A binder to this site on a bacterial tetratricopeptide repeat protein faces a mixed chemical problem. The surface, built mostly from helices, sets aromatic and aliphatic side chains among acidic ones, so covering the nonpolar patches must be reconciled with leaving the carboxylates solvated or suitably paired. The binder considered here is a nanobody. All structures and binding outcomes below are computed predictions, and none is a measurement.

Target sequence: MERQDLVLLMEAGYVYMGMGRFDEAREVFEGISVLSPASEIPLVALGTVFFATKQFERAVAFYKKALALKGDSSFARAYLGEALLFKGKKSEGIKELEKASLLDPSGTAGEFARSLMEAVKNGFVPPTKESHA

Starting nanobody: QVQLVETGGGLVQPGGSLKLSCAASGSIATLQKVGWYRQAPGKQRELVATMFLTGTAFSEDSVKGRFTISRDNAKNTVYLQMNSLKPEDTAVYYCNARALFDPDDEYWGQGTQVTVSS

The predicted pose of the binder on its target:
Amino acid sequence: MERQDLVLLMEAGYVYMGMGRFDEAREVFEGISVLSPASEIPLVALGTVFFATKQFERAVAFYKKALALKGDSSFARAYLGEALLFKGKKSEGIKELEKASLLDPSGTAGEFARSLMEAVKNGFVPPTKESHA
Amino acid sequence: QVQLVETGGGLVQPGGSLKLSCAASGSIATLQKVGWYRQAPGKQRELVATMFLTGTAFSEDSVKGRFTISRDNAKNTVYLQMNSLKPEDTAVYYCNARALFDPDDEYWGQGTQVTVSS
Repeated sequence: MERQDLVLLMEAGYVYMGMGRFDEAREVFEGISVLSPASEIPLVALGTVFFATKQFERAVAFYKKALALKGDSSFARAYLGEALLFKGKKSEGIKELEKASLLDPSGTAGEFARSLMEAVKNGFVPPTKESHA
Repeated sequence: QVQLVETGGGLVQPGGSLKLSCAASGSIATLQKVGWYRQAPGKQRELVATMFLTGTAFSEDSVKGRFTISRDNAKNTVYLQMNSLKPEDTAVYYCNARALFDPDDEYWGQGTQVTVSS
């Protein structure tokens, strides 16, 4: 699949997410993962769908699956760290955020990781309630 | 290329409220970060609030509990709800965004003036 087509399909999935149409977003990202089985990108996106629906254990599973394809994915590390924090695994979450920060010193995944670590330092406590679907 | 245009600024009394809007010329659904910055006369531009793709959002300590960032992807618009305004909130407020797929793509609006009369 060409990069231009991958980006367009990924954009469609994120538009569905933004509308709160999570089932449609998941179907799009699952389809992309079938079309591009070596890419970690749709797996990270699937993780964000489960995160948005408060299924943090499933989000963690998809982020780890993405890391199995690309161990130095700064987005997979950052979002894994976020999901671990929301699961109540603070120490594990901070470790992954630190890795993402080191992997991406100037990009947006690193920025996210550093912002979230700073918020935790200043007393941010994410809700730990999980939802099952 | 995304263009950002802020509206909703103006003159308000202390304790009042304003809601800023940032209209985007392209889709905001694929932006990793959207945020609001402000710059008071003679001061450096400072971050006010940020929202990331996952929906996780932060307000800086100086405005925590008073300012809330939000977005409406269907309208391609980012908002800043500003409550309990103080004279020290007087500044030009800028909308900012960073792309998900092109990390060097950062976009800034032209700014909107907020003045809180003392």

Residues are numbered sequentially along each chain, not by an antibody scheme. In the starting model, the nanobody's CDR1 runs from target E11 and V15 to F75, Y79 and E111. CDR2 spans target Y14, E82 and the helix bearing F112, while CDR3 reaches both V7 and T108. Each step alters the incumbent, the best design so far, and is judged against it.

Step 1 changes F to Q at position 52, in CDR2 of the binder, and predicted binding falls sharply. The original ring rests against target F112 and S115, whereas the variant cannot be placed on the target with confidence. A polar amide is presumably a poor substitute for a broad nonpolar face beside F112.

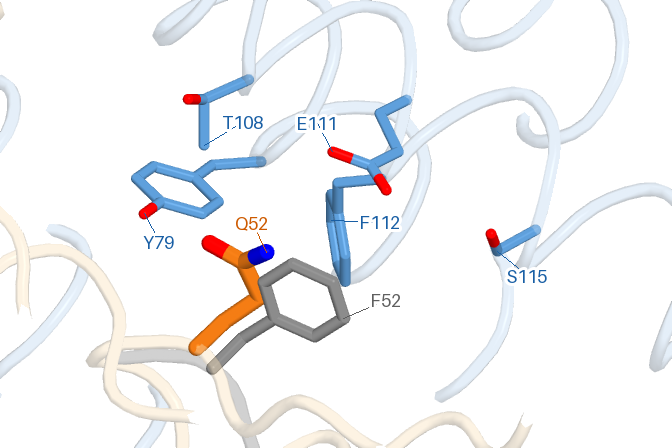
F to Q at binder position 52 near target Y79, T108, E111, F112 and S115, with the old side chain gray, the new one orange and target residues blue. Here and below, any dashes link polar atoms that lie close in one sampled model; the text goes by what most predictions agree on, which may be fewer bonds.

Relative to the incumbent, D to L at position 102 in CDR3 is predicted to bind much worse in step 2. Binder D102 has no persistent partner on the target, yet the leucine variant has no reliable docking. The contacts do not explain this, although the aspartate may help shape the loop.

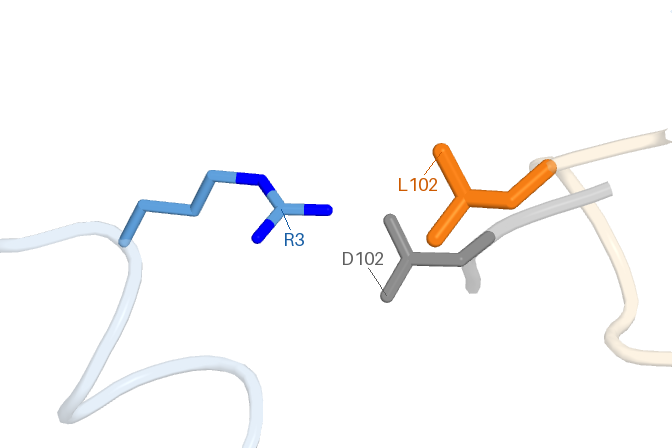
D to L at position 102 near target R3, with the variant laid onto the earlier design's pose.

Step 3 combines S to N at position 27, A to P at 29, T to R at 30 and Q to S at 32, which greatly impairs predicted binding. In the incumbent's CDR1, S27 grazes target V15, A29 rests on it and T30 meets E11, while Q32 lies against F75 and T108 and hydrogen bonds to Y79. No dependable complex emerges afterward. Proline could distort the loop and serine could fall short of the glutamine's partners, but the causes cannot be separated.

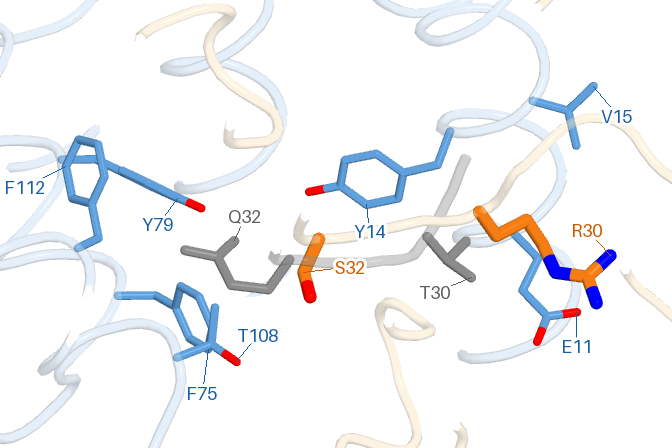
T to R at position 30 and Q to S at 32, with target E11, Y14, V15, F75, Y79 and T108.

Step 4 makes T to R at position 30, Q to L at 32, T to K at 56 and F to V at 58, and modelled binding drops steeply. Besides the CDR1 contacts just described, these changes affect the hydrogen bond from binder T56 to target E82 and the fit of binder F58 against S115, L116 and A119. The variant's placement is uncertain. Positive charges at positions facing E11 and E82 look complementary, but they do not rescue this combination.

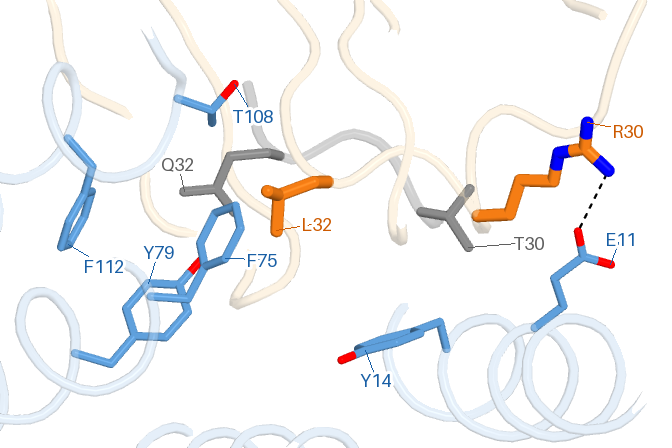
Q to L at position 32 and T to R at 30, with target E11, Y14, F75, Y79 and T108.

Compared with the incumbent, A to T at position 57 is expected to bind better in step 5. Neither residue makes steady contact with the target, but the CDR2 neighbors adjust. Binder F52 trades target S115 for T108, binder T54 trades F51 for T48 and loses its hydrogen bond to E82, and binder T56 gains contact with F112. The effect therefore seems indirect, perhaps because a beta-branched residue favors an extended backbone here. This variant becomes the incumbent.

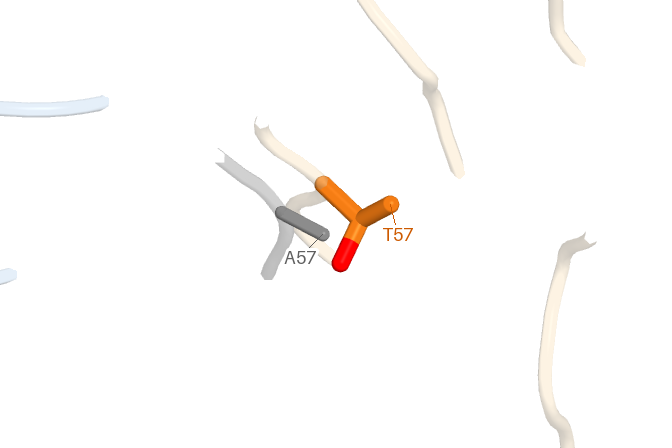
A to T at position 57, with no target residue close enough to be drawn.

Step 6, T to S at position 56 in CDR2, impairs predicted binding. The threonine touches target F112, whereas the serine gives up that contact and hydrogen bonds to E82, and binder F58 picks up A119. Threonine's methyl group, suited to an aromatic neighbor, appears to be worth more than these gains, and T56 stays.

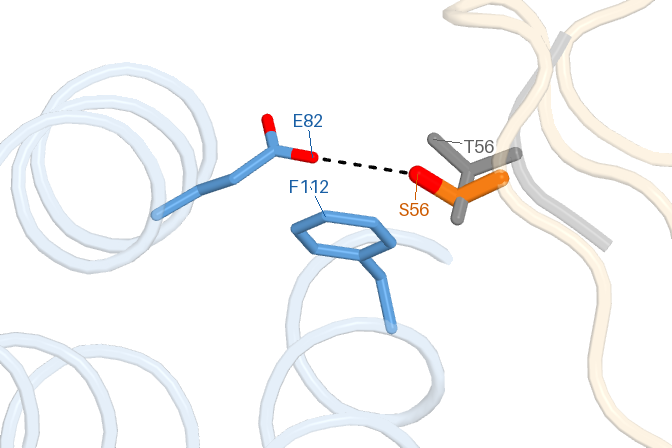
T to S at position 56, beside target E82 and F112.

Step 7 changes K to R at position 33 in CDR1, and computed binding is sharply down. The lysine lies against target E111 and forms a salt bridge with it, while the arginine variant yields no trustworthy arrangement. Charge is conserved, so the bulkier guanidinium group may fit poorly in this particular background, though the contacts cannot confirm it.

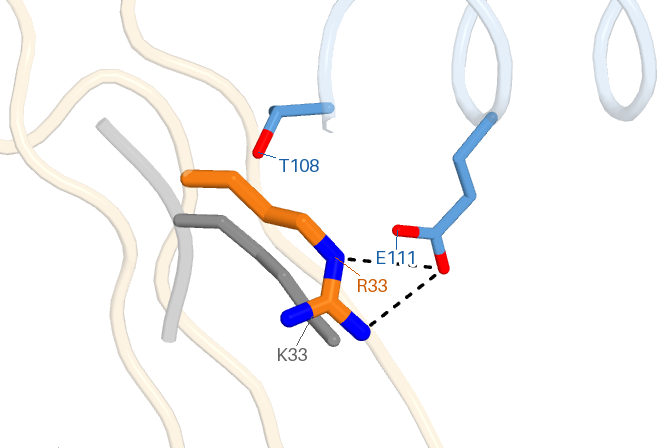
K to R at position 33, beside target T108 and E111.

Relative to the incumbent, P to E at position 103 in CDR3 is predicted to bind better in step 8. The proline has no lasting target contact. The glutamate settles against target G107 and T108 and hydrogen bonds to both the backbone and the side chain of T108, despite coming near the like charge of target D104. A carboxylate suits the exposed donors at the start of a helix, but removing proline's backbone constraint could also be responsible. The change is carried forward.

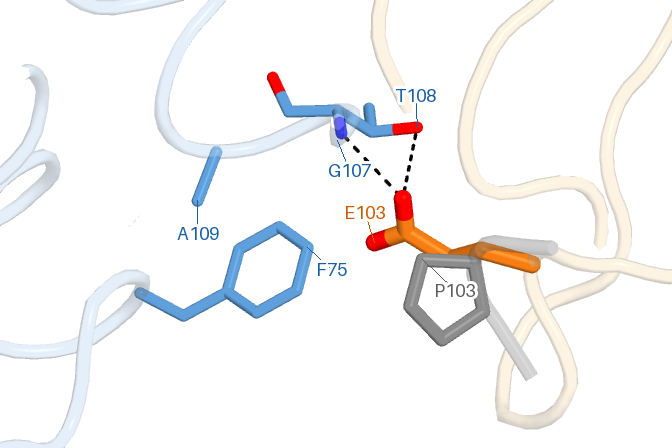
P to E at position 103, with target F75, G107, T108 and A109.

Step 9 brings together S to N at position 27, F to G at 52, F to W at 58 and R to Q at 98, at a heavy cost to predicted binding. Beforehand, binder F52 covers target T108, E111 and F112, and F58 covers S115 and L116, while S27 and R98 only brush V15 and T108, respectively. Afterward the model finds no convincing binding mode. Removing the ring at 52 is a plausible cause, given step 1, but it is not isolated here.

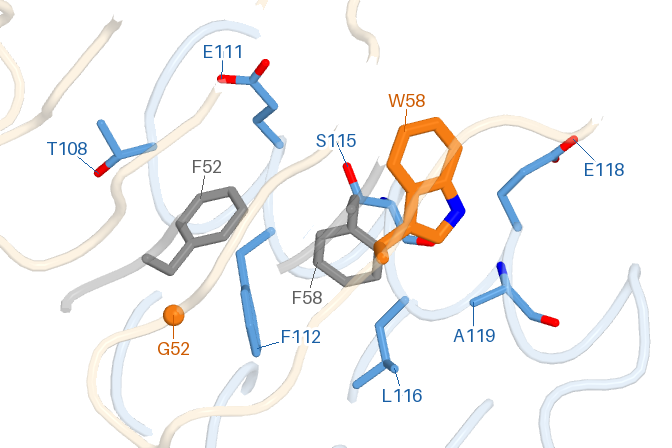
F to W at position 58 and F to G at 52, with target T108, E111, F112, S115, L116 and A119.

Step 10 changes L to Y at position 53 in CDR2, and expected binding falls a long way. The leucine sits against target Y14, and the tyrosine variant cannot be docked reliably. The space may be better suited to a compact aliphatic group than to a long, hydroxyl-tipped ring.

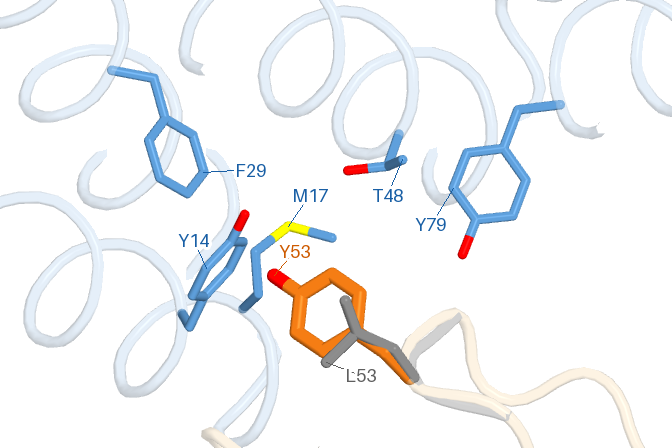
L to Y at position 53, among target Y14, M17, F29, T48 and Y79.

Against the incumbent, the combination of T to V at position 30, K to T at 33, F to L at 52 and F to W at 58 is predicted to bind much worse in step 11. The nanobody docks, but in a shifted pose. Its V30 still meets target E11, while T33 abandons the E111 salt bridge for contact with F75 and a hydrogen bond to T108. L52 touches target Y79 and F112 but not T108 or E111, and W58 exchanges L116 for E111.

Elsewhere, binder S27 hydrogen bonds to target E11, and binder R98 reaches F75 and pairs with target D104. Binder Q32 leaves T108, and the hydrogen bonds from binder T56 to E82 and from framework N73 to the G18 backbone are lost. The new interactions apparently do not repay the displacement.

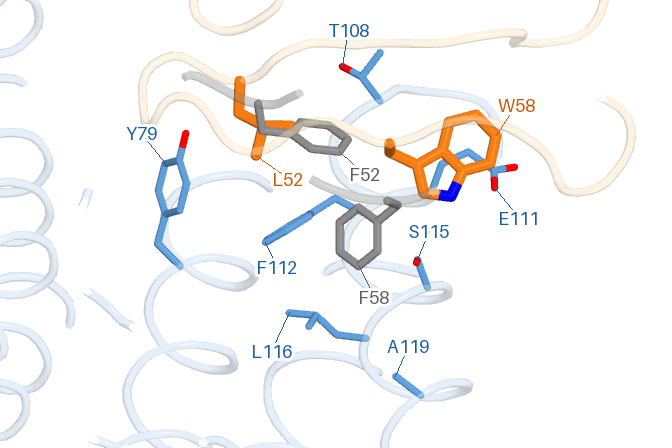
F to W at position 58 and F to L at 52, with target Y79, T108, E111, F112, S115 and L116.

Step 12 combines T to V at position 30, K to R at 33, L to I at 53 and D to S at 104, and it improves predicted binding. Binder V30 and I53 keep their predecessors' contacts with target E11 and Y14, and binder position 104, in CDR3, remains without a steady partner. R33 retains the salt bridge to target E111 and also lies against T108, while binder R98 gains a hydrogen bond to T108 and its own salt bridge to E111.

Fuller pairing of that glutamate may explain the gain, but no single change can be credited. Arginine at 33 fares badly alone in step 7, so its effect evidently depends on the surrounding sequence. All four changes enter the incumbent.

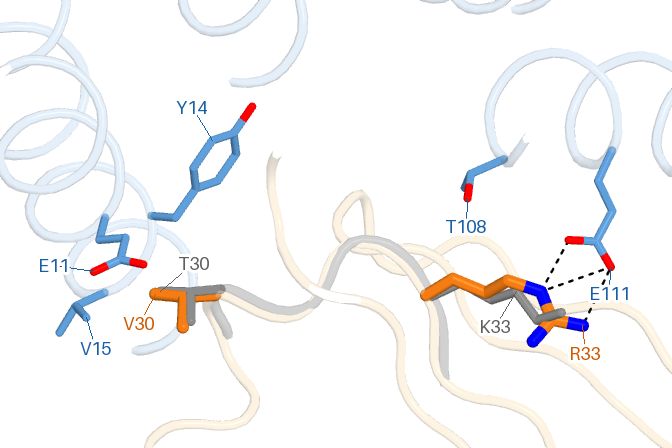
K to R at position 33 and T to V at 30, with target E11, Y14, V15, T108 and E111.

Step 13 makes S to L at position 27, R to K at 33, I to F at 53 and F to Q at 101, and modelled binding is far lower. Binder position 27 still only skims target V15. K33 keeps the E111 salt bridge but loses T108, and binder R98 loses its bonds to both. F53 extends from target Y14 to T48 and Y79, and binder F58 gains F112. In CDR3, however, Q101 touches only V7, where the phenylalanine covers V7, M10 and I41. Uncovering this nonpolar patch and loosening the polar network may both contribute.

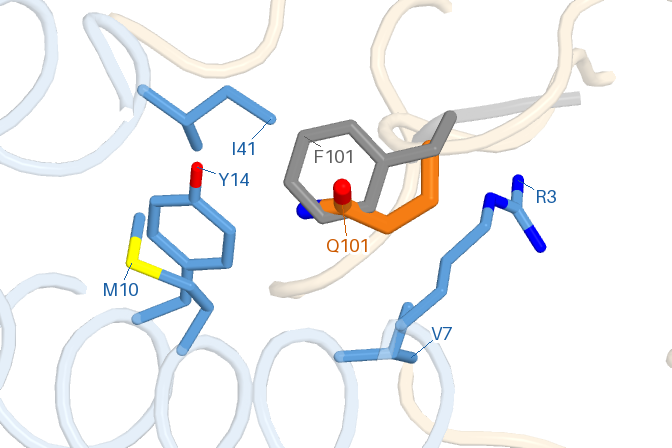
F to Q at position 101, with target R3, V7, M10, Y14 and I41.

Relative to the incumbent, L to K at position 100 in CDR3 is expected to bind far worse in step 14. The leucine lies against target Y14, whereas the lysine only grazes E11 and forms no salt bridge. Binder Q32 also loses T108, and binder E103 draws away from target G107 and D104. Nonpolar cover for Y14 seems more useful here than a positive charge near an acid.

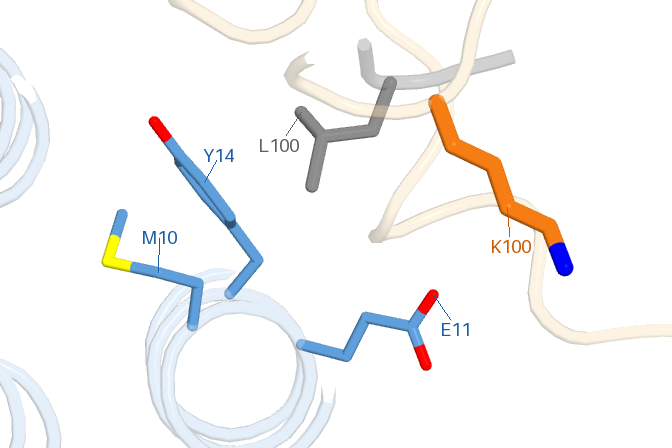
L to K at position 100, with target M10, E11 and Y14.

Step 15, F to L at position 52, severely impairs predicted binding. The ring spans target T108, E111 and F112, and with leucine the complex is no longer well defined. Since glutamine also fares poorly, as do the combinations containing glycine or leucine, the position appears to need phenylalanine's size and flat shape as well as its hydrophobicity.

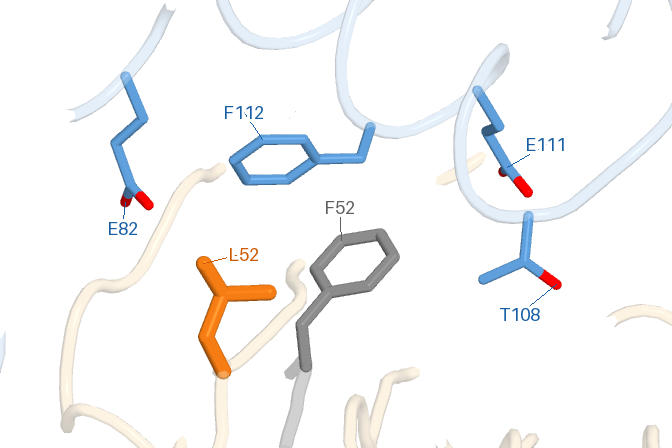
F to L at position 52, with target E82, T108, E111 and F112.

Step 16 changes F to Y at position 58 in CDR2, and computed binding drops sharply. The phenylalanine fits against target S115, L116 and A119, while the tyrosine variant has no assured placement. The added hydroxyl may lack room or a partner on this largely nonpolar stretch of helix.

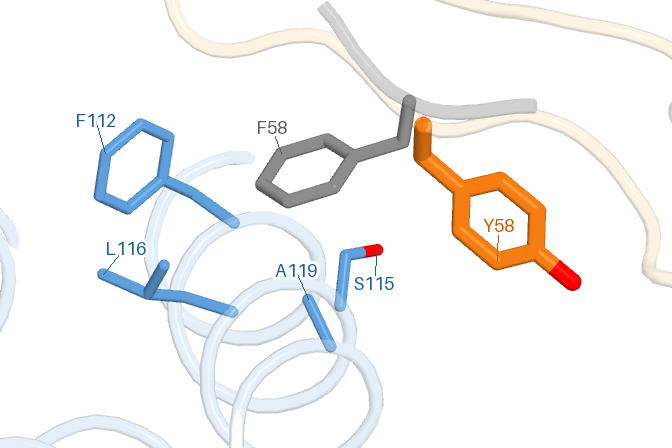
F to Y at position 58 near target F112, S115, L116 and A119, with the variant laid onto the earlier design's pose.

Compared with the incumbent, E to D at position 103 is predicted to bind about equally well in step 17. The shorter side chain loses the contacts with target G107 and T108, hydrogen bonds included, but also escapes the close approach to target D104. These effects may cancel, or the benefit in step 8 may owe more to replacing proline than to those bonds. The incumbent keeps E103.

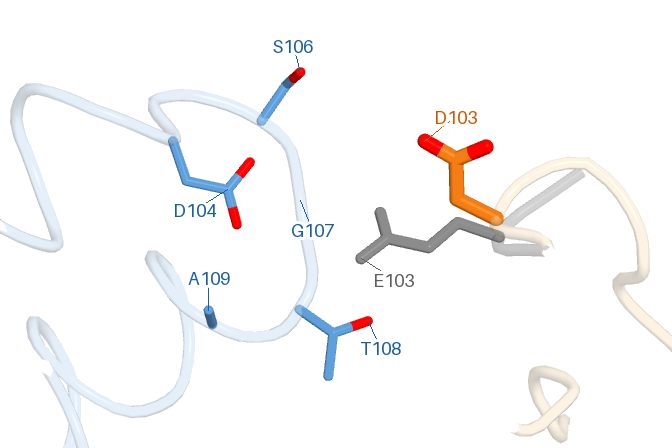
E to D at position 103, with target D104, S106, G107, T108 and A109.

Step 18, T to V at position 54 in CDR2, greatly weakens predicted binding. The threonine sits against target T48 and Y79, and the valine variant gives no credible complex. The two side chains are similar in shape, which implicates the hydroxyl, although the incumbent shows no hydrogen bond from it to the target that would explain the loss.

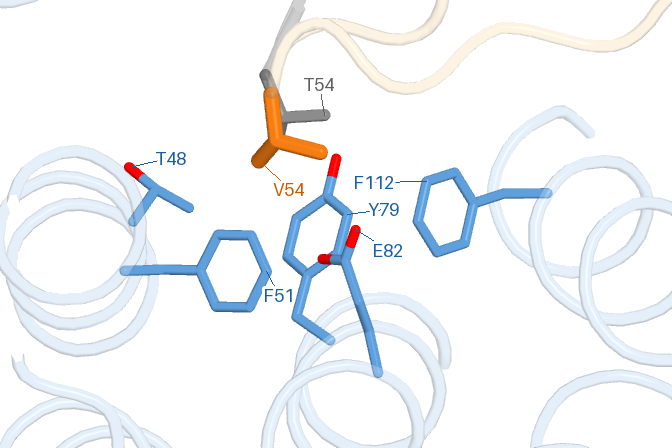
T to V at position 54 near target T48, F51, Y79, E82 and F112, with the variant laid onto the earlier design's pose.

The best design overall is the incumbent from step 12, which has a confidently modelled interface and is predicted to bind far better than the start. It carries T to V at position 30, K to R at 33, L to I at 53, A to T at 57, P to E at 103 and D to S at 104.

Final nanobody: QVQLVETGGGLVQPGGSLKLSCAASGSIAVLQRVGWYRQAPGKQRELVATMFITGTTFSEDSVKGRFTISRDNAKNTVYLQMNSLKPEDTAVYYCNARALFDESDEYWGQGTQVTVSS

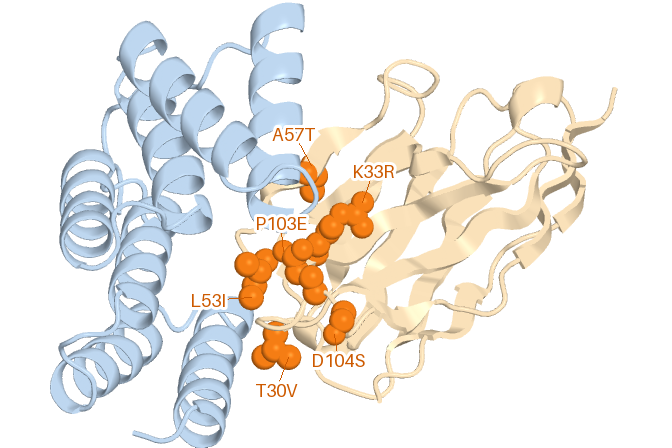
The whole final complex, with the target pale blue, the binder pale orange and the side chains that differ from the start shown as orange spheres.

For this target, the predictions favor closely fitted nonpolar side chains around a small polar network. Phenylalanines at binder positions 52 and 58 cover the helix running from target T108 to A119. Aliphatic residues at 53 and 100 cover target Y14, and binder F101 covers V7, M10 and I41, although it is altered only alongside other changes. In CDR2, threonine is favored at 54, against target T48 and Y79, at 56, between E82 and F112, and at 57, where it seems to act indirectly.

On the polar side, the favored design pairs target E111 with binder R33 and R98 and sets Q32 against F75 and T108, with the caveat that R33 is favored only in the company of the other step 12 changes. Either acidic residue serves at binder position 103. The predictions argue against smaller or polar replacements at 52, tyrosine at 53 or 58, lysine at 100 and leucine in place of binder D102. They also caution against assuming that a conservative change is harmless, since a single methyl or hydroxyl group in CDR2 can be enough to lower modelled binding.